A lysine projects from one helix of the target, a phage tail assembly chaperone from Pseudomonas, and meets both a glutamate and an isoleucine of the starting design, a two-helix minibinder of 72 residues.

Target: MSQYAIVNQDLQVLYISESKSDKFRSVEVTDVEAENMRAGIMNQFNYVLVEPEMAFNRVIKKKAVDWSIVRSKRDSLLKAADNYEKILNDKQILGDDITSMRIKLAQYRESLRNCPESYDSPQNVKYPDNSFMLS

Starting binder: SDEEEKQLIENLIDILFKERQAIGIEIQALEEILAAGGEGTEAYKAFKARLEKAKREFEEVQEKIKKAVDAL

Predicted complex (target, then binder):
Amino acid sequence: MSQYAIVNQDLQVLYISESKSDKFRSVEVTDVEAENMRAGIMNQFNYVLVEPEMAFNRVIKKKAVDWSIVRSKRDSLLKAADNYEKILNDKQILGDDITSMRIKLAQYRESLRNCPESYDSPQNVKYPDNSFMLS
Amino acid sequence: SDEEEKQLIENLIDILFKERQAIGIEIQALEEILAAGGEGTEAYKAFKARLEKAKREFEEVQEKIKKAVDAL
């Protein structure tokens, strides 16, 4: 059965459907492309249709990382850090020694806050290691 | 008018698309955290629960987008 990427006026893929839209451009895609985009849309950012001026081919690309995506991911990681801090506070109330983990959390949060300013380009951003939260 | 209603629906689609994007970024962040392992820890359980909730919220927004497109 045919699969379509439904594309808005800004050439961004909204969703993948087995039916064309009457109102939005419907770009036919392969089954493999559809499967990959459904997964990517859930776990990654966006796809865009690229229209070469002299080409009859459609091209759909994953949208490049930009600074807004970097800041949004940084904020999501900070929220996760806040949740981890609540876990540490509960452990402290129950008598656990959390001193070293609280220091690691503070260092992690500071590194996160500095991420957008520490790199020249959004695709080069490396987020600090979070494995201490799960050890 | 029909044109004003169409524009309102298109604006809603744009808002929903941005909301879905933010949820997707949160899903990616949580999956990267959970990739470190630690499946028995309290933190892992908490992050996993948040991930499953975010996945449900993603699907809910996706359905709203589809319905809004159908309403045009």

All structures and binding effects here are computed, not measured. Each trial makes one substitution in the parent, the best binder so far, and only an improvement is carried forward.

Trial 1 is E32K. Glu32, on the binder's first helix, forms a salt bridge with target Lys73. Against the parent, the variant loses heavily on predicted affinity. It cannot be placed reliably on the target, probably because an attracting pair of charges becomes a repelling one.

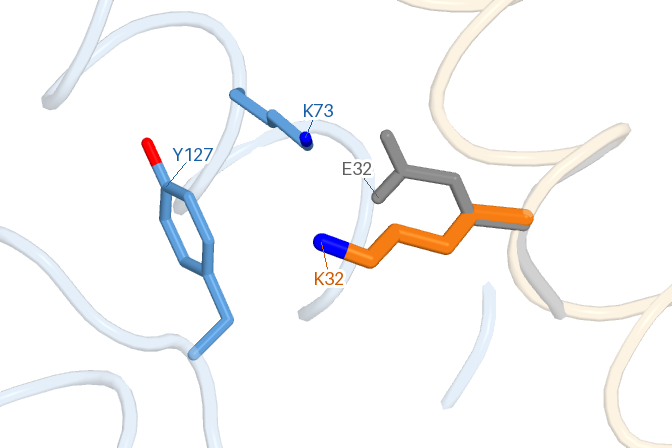
E32K overlaid on the parent's pose near target Lys73 and Tyr127, with the old side chain gray, the new one orange and target residues blue. In every panel, a dashed line is a polar contact in that particular model; the text follows the consensus of the predictions, so the two can differ.

Trial 2, A29L, enlarges a first-helix alanine resting on target Leu77. One would expect this variant to bind far more weakly than the parent. Leucine still meets Leu77, but binder Ile25, Ile33 and Ala36 lose target Ile69, Leu77 and Ser131, respectively. The added bulk seems to prop the helix away.

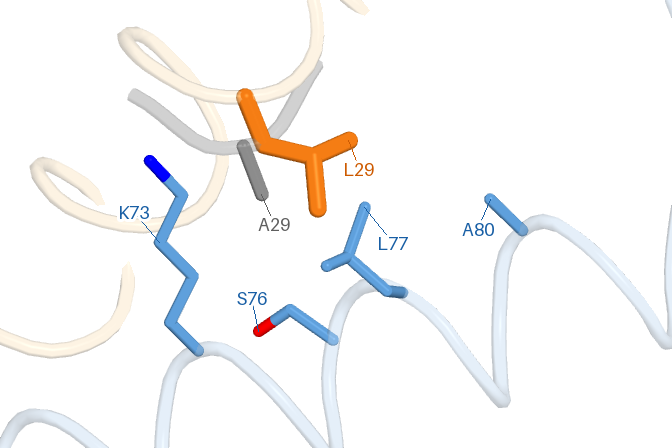
A29L with target Lys73, Ser76, Leu77 and Ala80.

Trial 3, F47L, replaces a second-helix ring lying against target Ala80, Met133 and Leu134. Set against the parent, its computed binding is inferior. Leucine keeps only Ala80 and is probably too small to span this hydrophobic patch, although binder Ile33 picks up Met133.

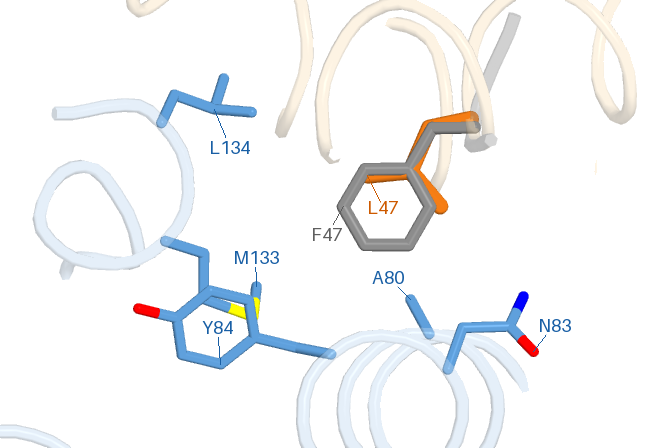
F47L with target Ala80, Met133 and Leu134.

Trial 4 is R20K. Binder Arg20 hydrogen-bonds to the target backbone at Leu14 and leans on target Ile41. The substitution is predicted to leave the binder about as able to bind. Lysine gives up Ile41 but bonds to the target backbone at both Val13 and Leu14, apparently an even trade.

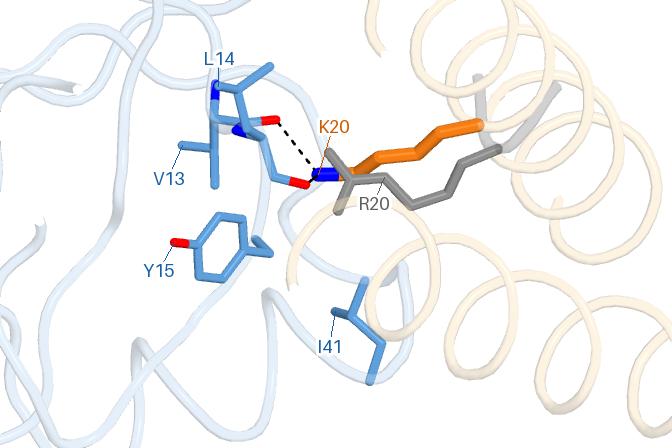
R20K with target Val13, Leu14 and Ile41.

Trial 5, A29H, returns to the alanine against target Leu77. The variant loses to the parent by a wide margin on predicted affinity. Histidine finds no stable partner and the binder shifts, breaking its Glu32 salt bridge and pulling its Ile25 off target Ser72 and Lys73. As with leucine, lack of room is the likely cause.

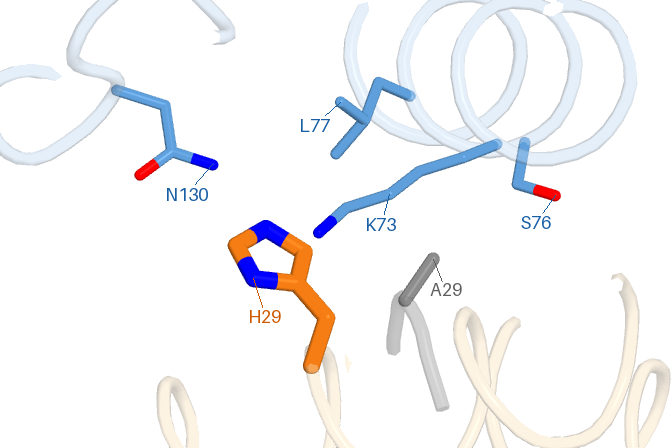
A29H with target Lys73, Ser76 and Leu77.

Trial 6, I27T, alters a first-helix isoleucine that touches target Met42. Much weaker binding than the parent's is expected. No dependable bound arrangement emerges, so new contacts cannot be read. A smaller, more polar side chain plausibly covers the methionine poorly.

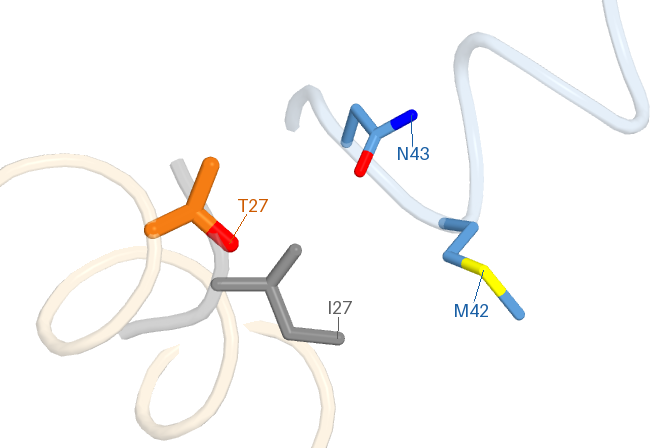
I27T overlaid on the parent's pose near target Met42 and Asn43.

Trial 7, L34A, trims a first-helix leucine that only grazes target Leu134. Modelled binding is inferior to the parent's. Alanine grazes the same residue, so the contacts do not explain the loss. Leucine may help support the binder's own fold.

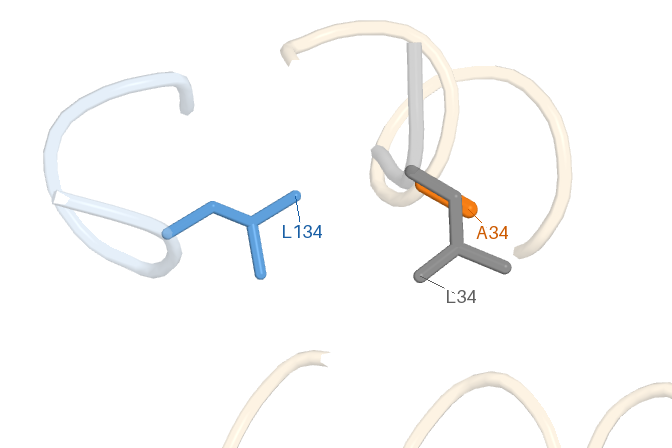
L34A with target Leu134.

Trial 8, K55Y, replaces a second-helix lysine with no lasting target contact. The binder is predicted to remain about as able to bind. Tyrosine reaches target Met42, but this extra contact seems to add little.

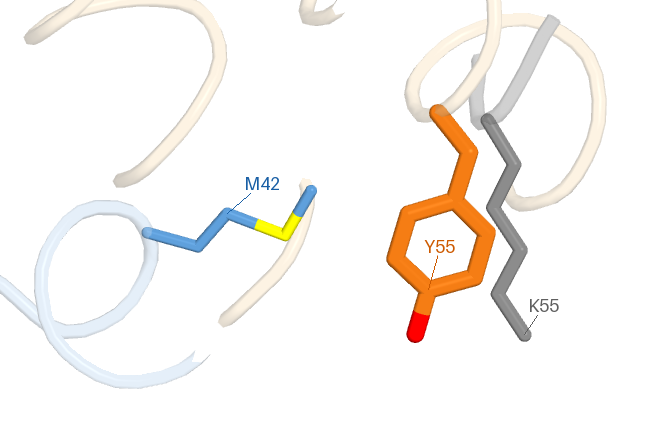
K55Y with target Met42.

Trial 9 is I25F. Binder Ile25, on the first helix, nestles against target Ile69, Ser72 and Lys73. Against the parent, the variant loses badly on computed affinity. The ring keeps those partners and adds target Gln44, and further contacts appear elsewhere, but binder Ile33 leaves target Leu77. Accommodating the ring may disturb the fit along the helix.

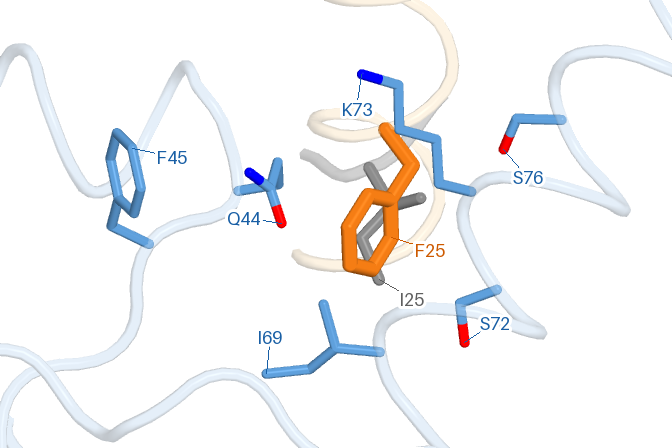
I25F with target Gln44, Ile69, Ser72 and Lys73.

Trial 10, I25Y, puts tyrosine in place of the same isoleucine. One would expect it to bind more weakly than the parent. Tyrosine touches target Gln44, Ile69 and Ser72 but not Lys73, while binder Arg20 and Glu42 lose target Ile41 and Ile87, respectively. Both rings seem to fit less well than isoleucine, though the contacts do not show why tyrosine costs less.

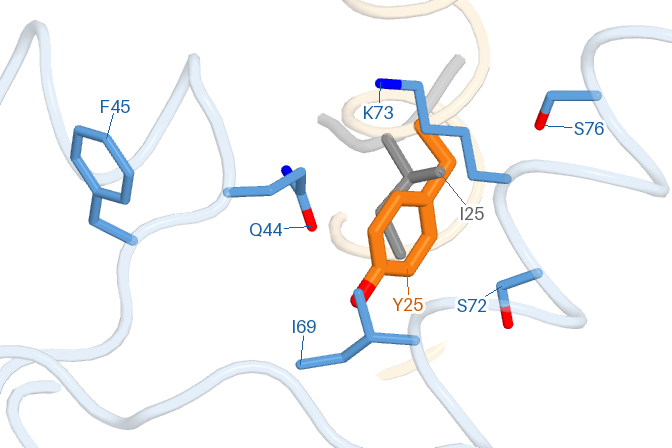
I25Y with target Gln44, Ile69, Ser72 and Lys73.

Trial 11, R50H, changes a second-helix arginine lying along target Lys79 and Asn83. Set against the parent, its predicted binding is superior. Histidine retains only Lys79, while binder Ala36 gains target Leu134 and binder Ile33 loses target Asn130. A mostly neutral side chain may ease repulsion from the lysine. R50H joins the parent.

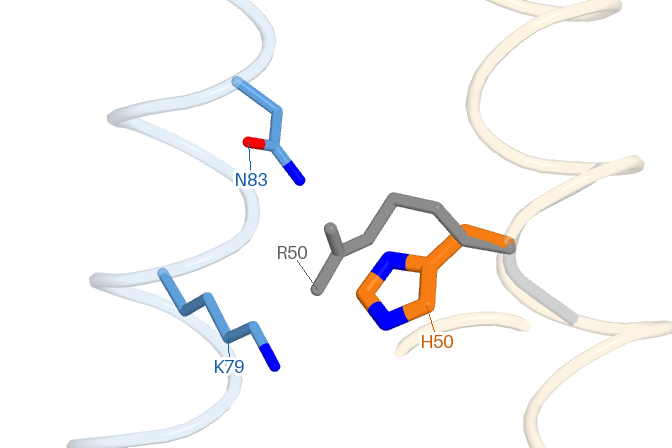
R50H with target Lys79 and Asn83.

Trial 12, Q21N, shortens a first-helix glutamine that brushes target Gln44, Asn46 and Ile69. The predicted ability to bind stays about the same. Asparagine brushes only Asn46. Binder Glu59 gains target Met42, perhaps offsetting contacts lost by binder Phe17 and Ala36.

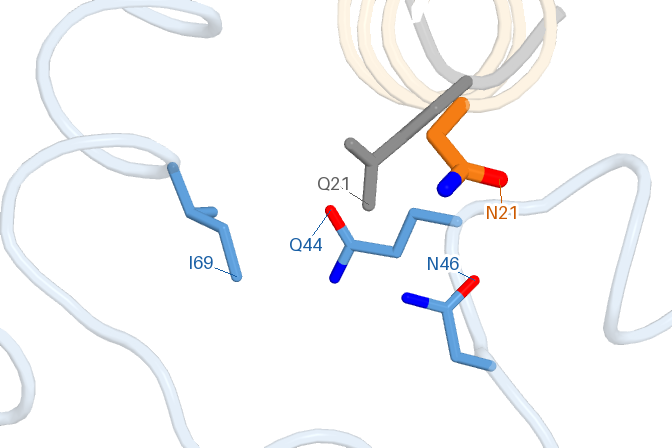
Q21N with target Gln44, Asn46 and Ile69.

Trial 13 is Q28N. Binder Gln28, on the first helix, sits against target Asn43 and Gln44 and hydrogen-bonds to target Gln44 and Lys73. Against the parent, the variant wins on predicted affinity. Asparagine keeps the packing and the Lys73 bond but bonds to Asn43 instead of Gln44, suggesting that the shorter amide suits this target loop. Binder Ile33 regains target Asn130, while binder Ala36 and His50 release target Leu134 and Lys79. Q28N joins R50H in the parent.

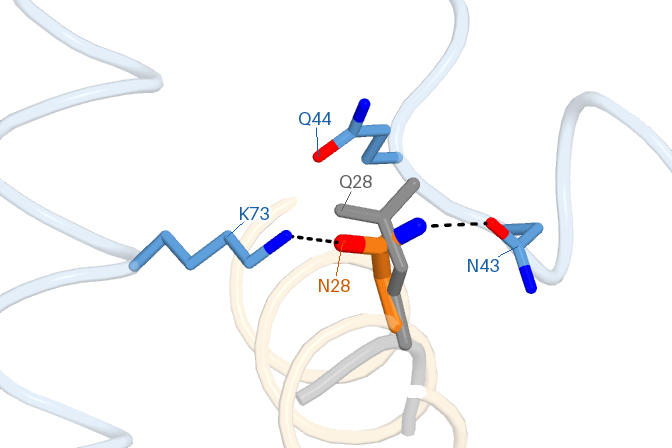
Q28N with target Asn43, Gln44 and Lys73.

Trial 14, F58Y, adds a hydroxyl to a second-helix ring covering target Ile41 and Met42. One would expect weaker binding than the parent's. Tyrosine holds only Ile41, which binder Arg20 no longer touches. The polar group is probably ill suited to this greasy surface.

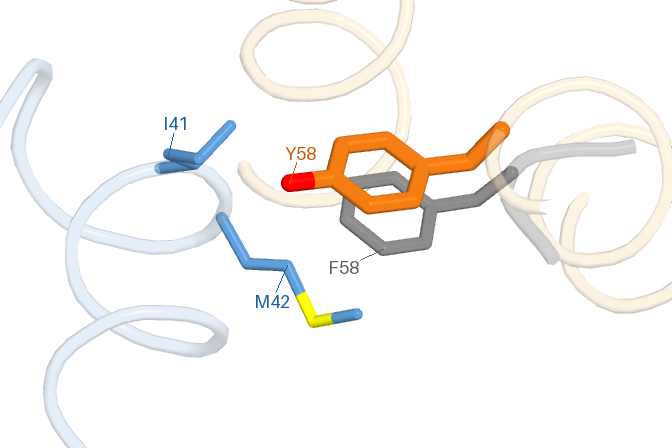
F58Y with target Ile41 and Met42.

Trial 15, N28E, replaces the new asparagine that engages target Asn43, Gln44 and Lys73. Computed binding is inferior to the parent's. Despite its opposite charge, glutamate merely skims Lys73, and the position's hydrogen bonds vanish. That loss likely outweighs new contacts made by binder Glu26 and His50.

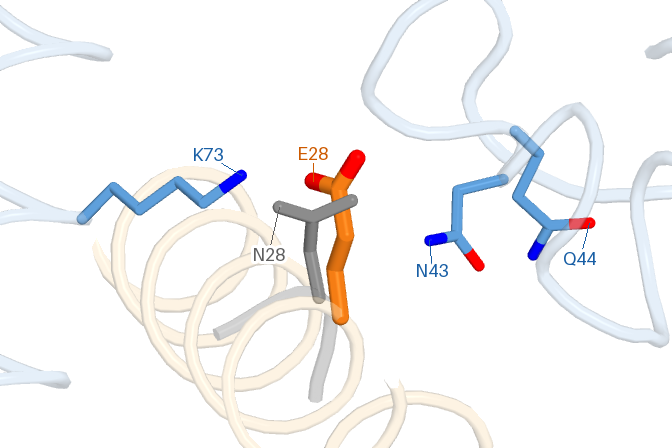
N28E with target Asn43, Gln44 and Lys73.

Trial 16, D14N, neutralizes a first-helix aspartate with no persistent target partner. The substitution is predicted to leave the binder about as able to bind. Asparagine also finds no partner, so this charge appears to matter little.

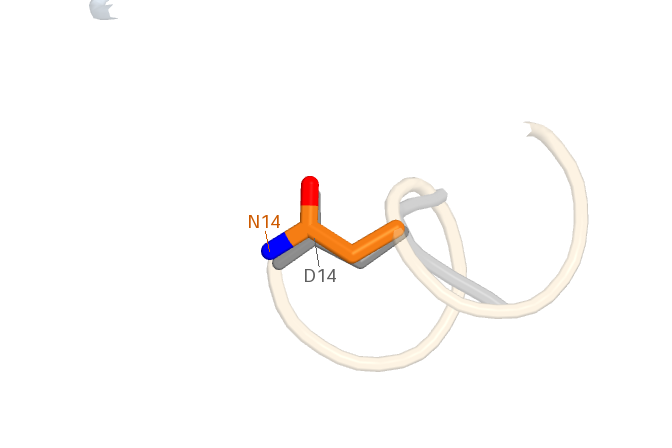
D14N, with no target residue near enough to draw.

Trial 17, Q62V, changes a second-helix glutamine resting on target Tyr15. The variant roughly ties with the parent on predicted affinity. Valine hardly reaches Tyr15, and binder Val69 loses it. New hydrogen bonds from binder Arg20 to target Asn46 and the target's Val13 backbone may compensate, along with contact between binder Ile65 and target Leu14.

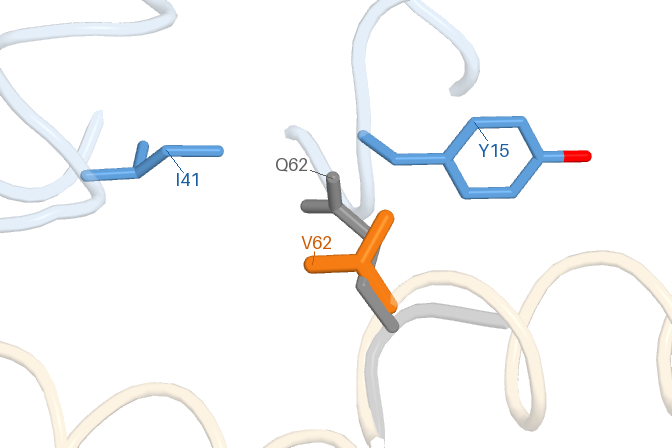
Q62V with target Tyr15 and Ile41.

Trial 18 is L72I. The binder's terminal leucine lies against target Lys23 and Phe24, and its backbone hydrogen-bonds to that lysine. One would expect the variant to bind about as tightly as the parent. Isoleucine keeps both partners without the hydrogen bond, and binder Arg20 loses target Ile41. Either aliphatic side chain seems adequate here.

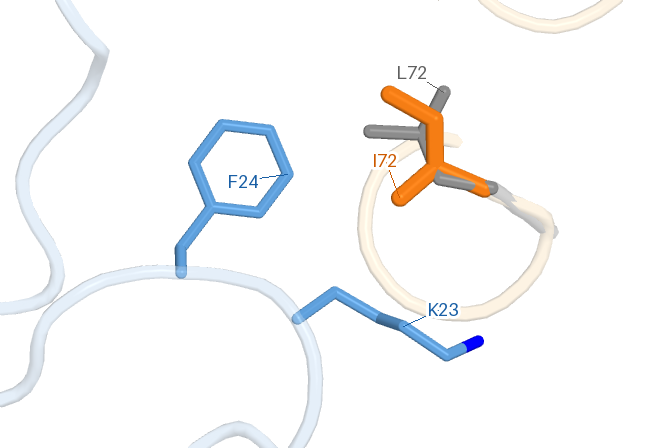
L72I with target Lys23 and Phe24.

The best design overall carries R50H and Q28N. Its interface is modelled with confidence, and it is predicted to bind far better than the starting design.

Final binder: SDEEEKQLIENLIDILFKERQAIGIEINALEEILAAGGEGTEAYKAFKAHLEKAKREFEEVQEKIKKAVDAL

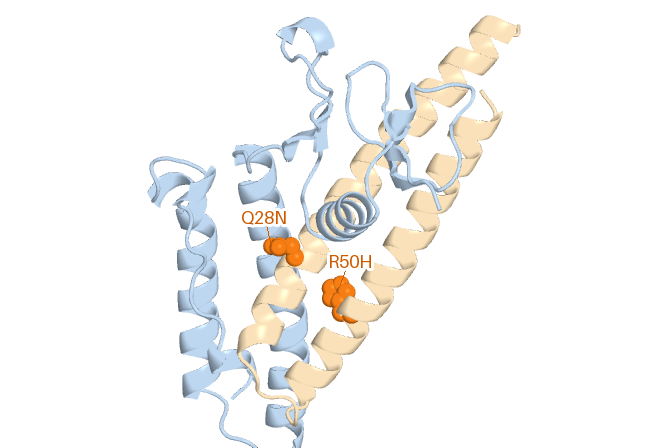
The final complex, with the target pale blue, the binder pale orange and the R50H and Q28N side chains as orange spheres.

The predictions favor a close fit of the binder's first helix around target Lys73 and Leu77. On the binder, that means a branched aliphatic residue at 25, a short neutral amide at 28, a small alanine at 29 and a negative charge at 32. They also favor hydrophobic cover, with binder Ile27 and Phe58 over target Met42 and binder Phe47 across target Ala80, Met133 and Leu134. Near target Lys79, histidine is preferred to arginine at binder position 50, although it keeps no steady contact in the final model. Binder Leu34 is worth retaining, while binder positions 14, 20, 21, 55, 62 and 72 tolerate the substitutions tried.

The predictions argue against giving the binder more bulk at 29, an aromatic ring at 25, a positive charge at 32, glutamate at 28, a smaller side chain at 34 or 47, or a hydroxyl-bearing residue at 27 or 58.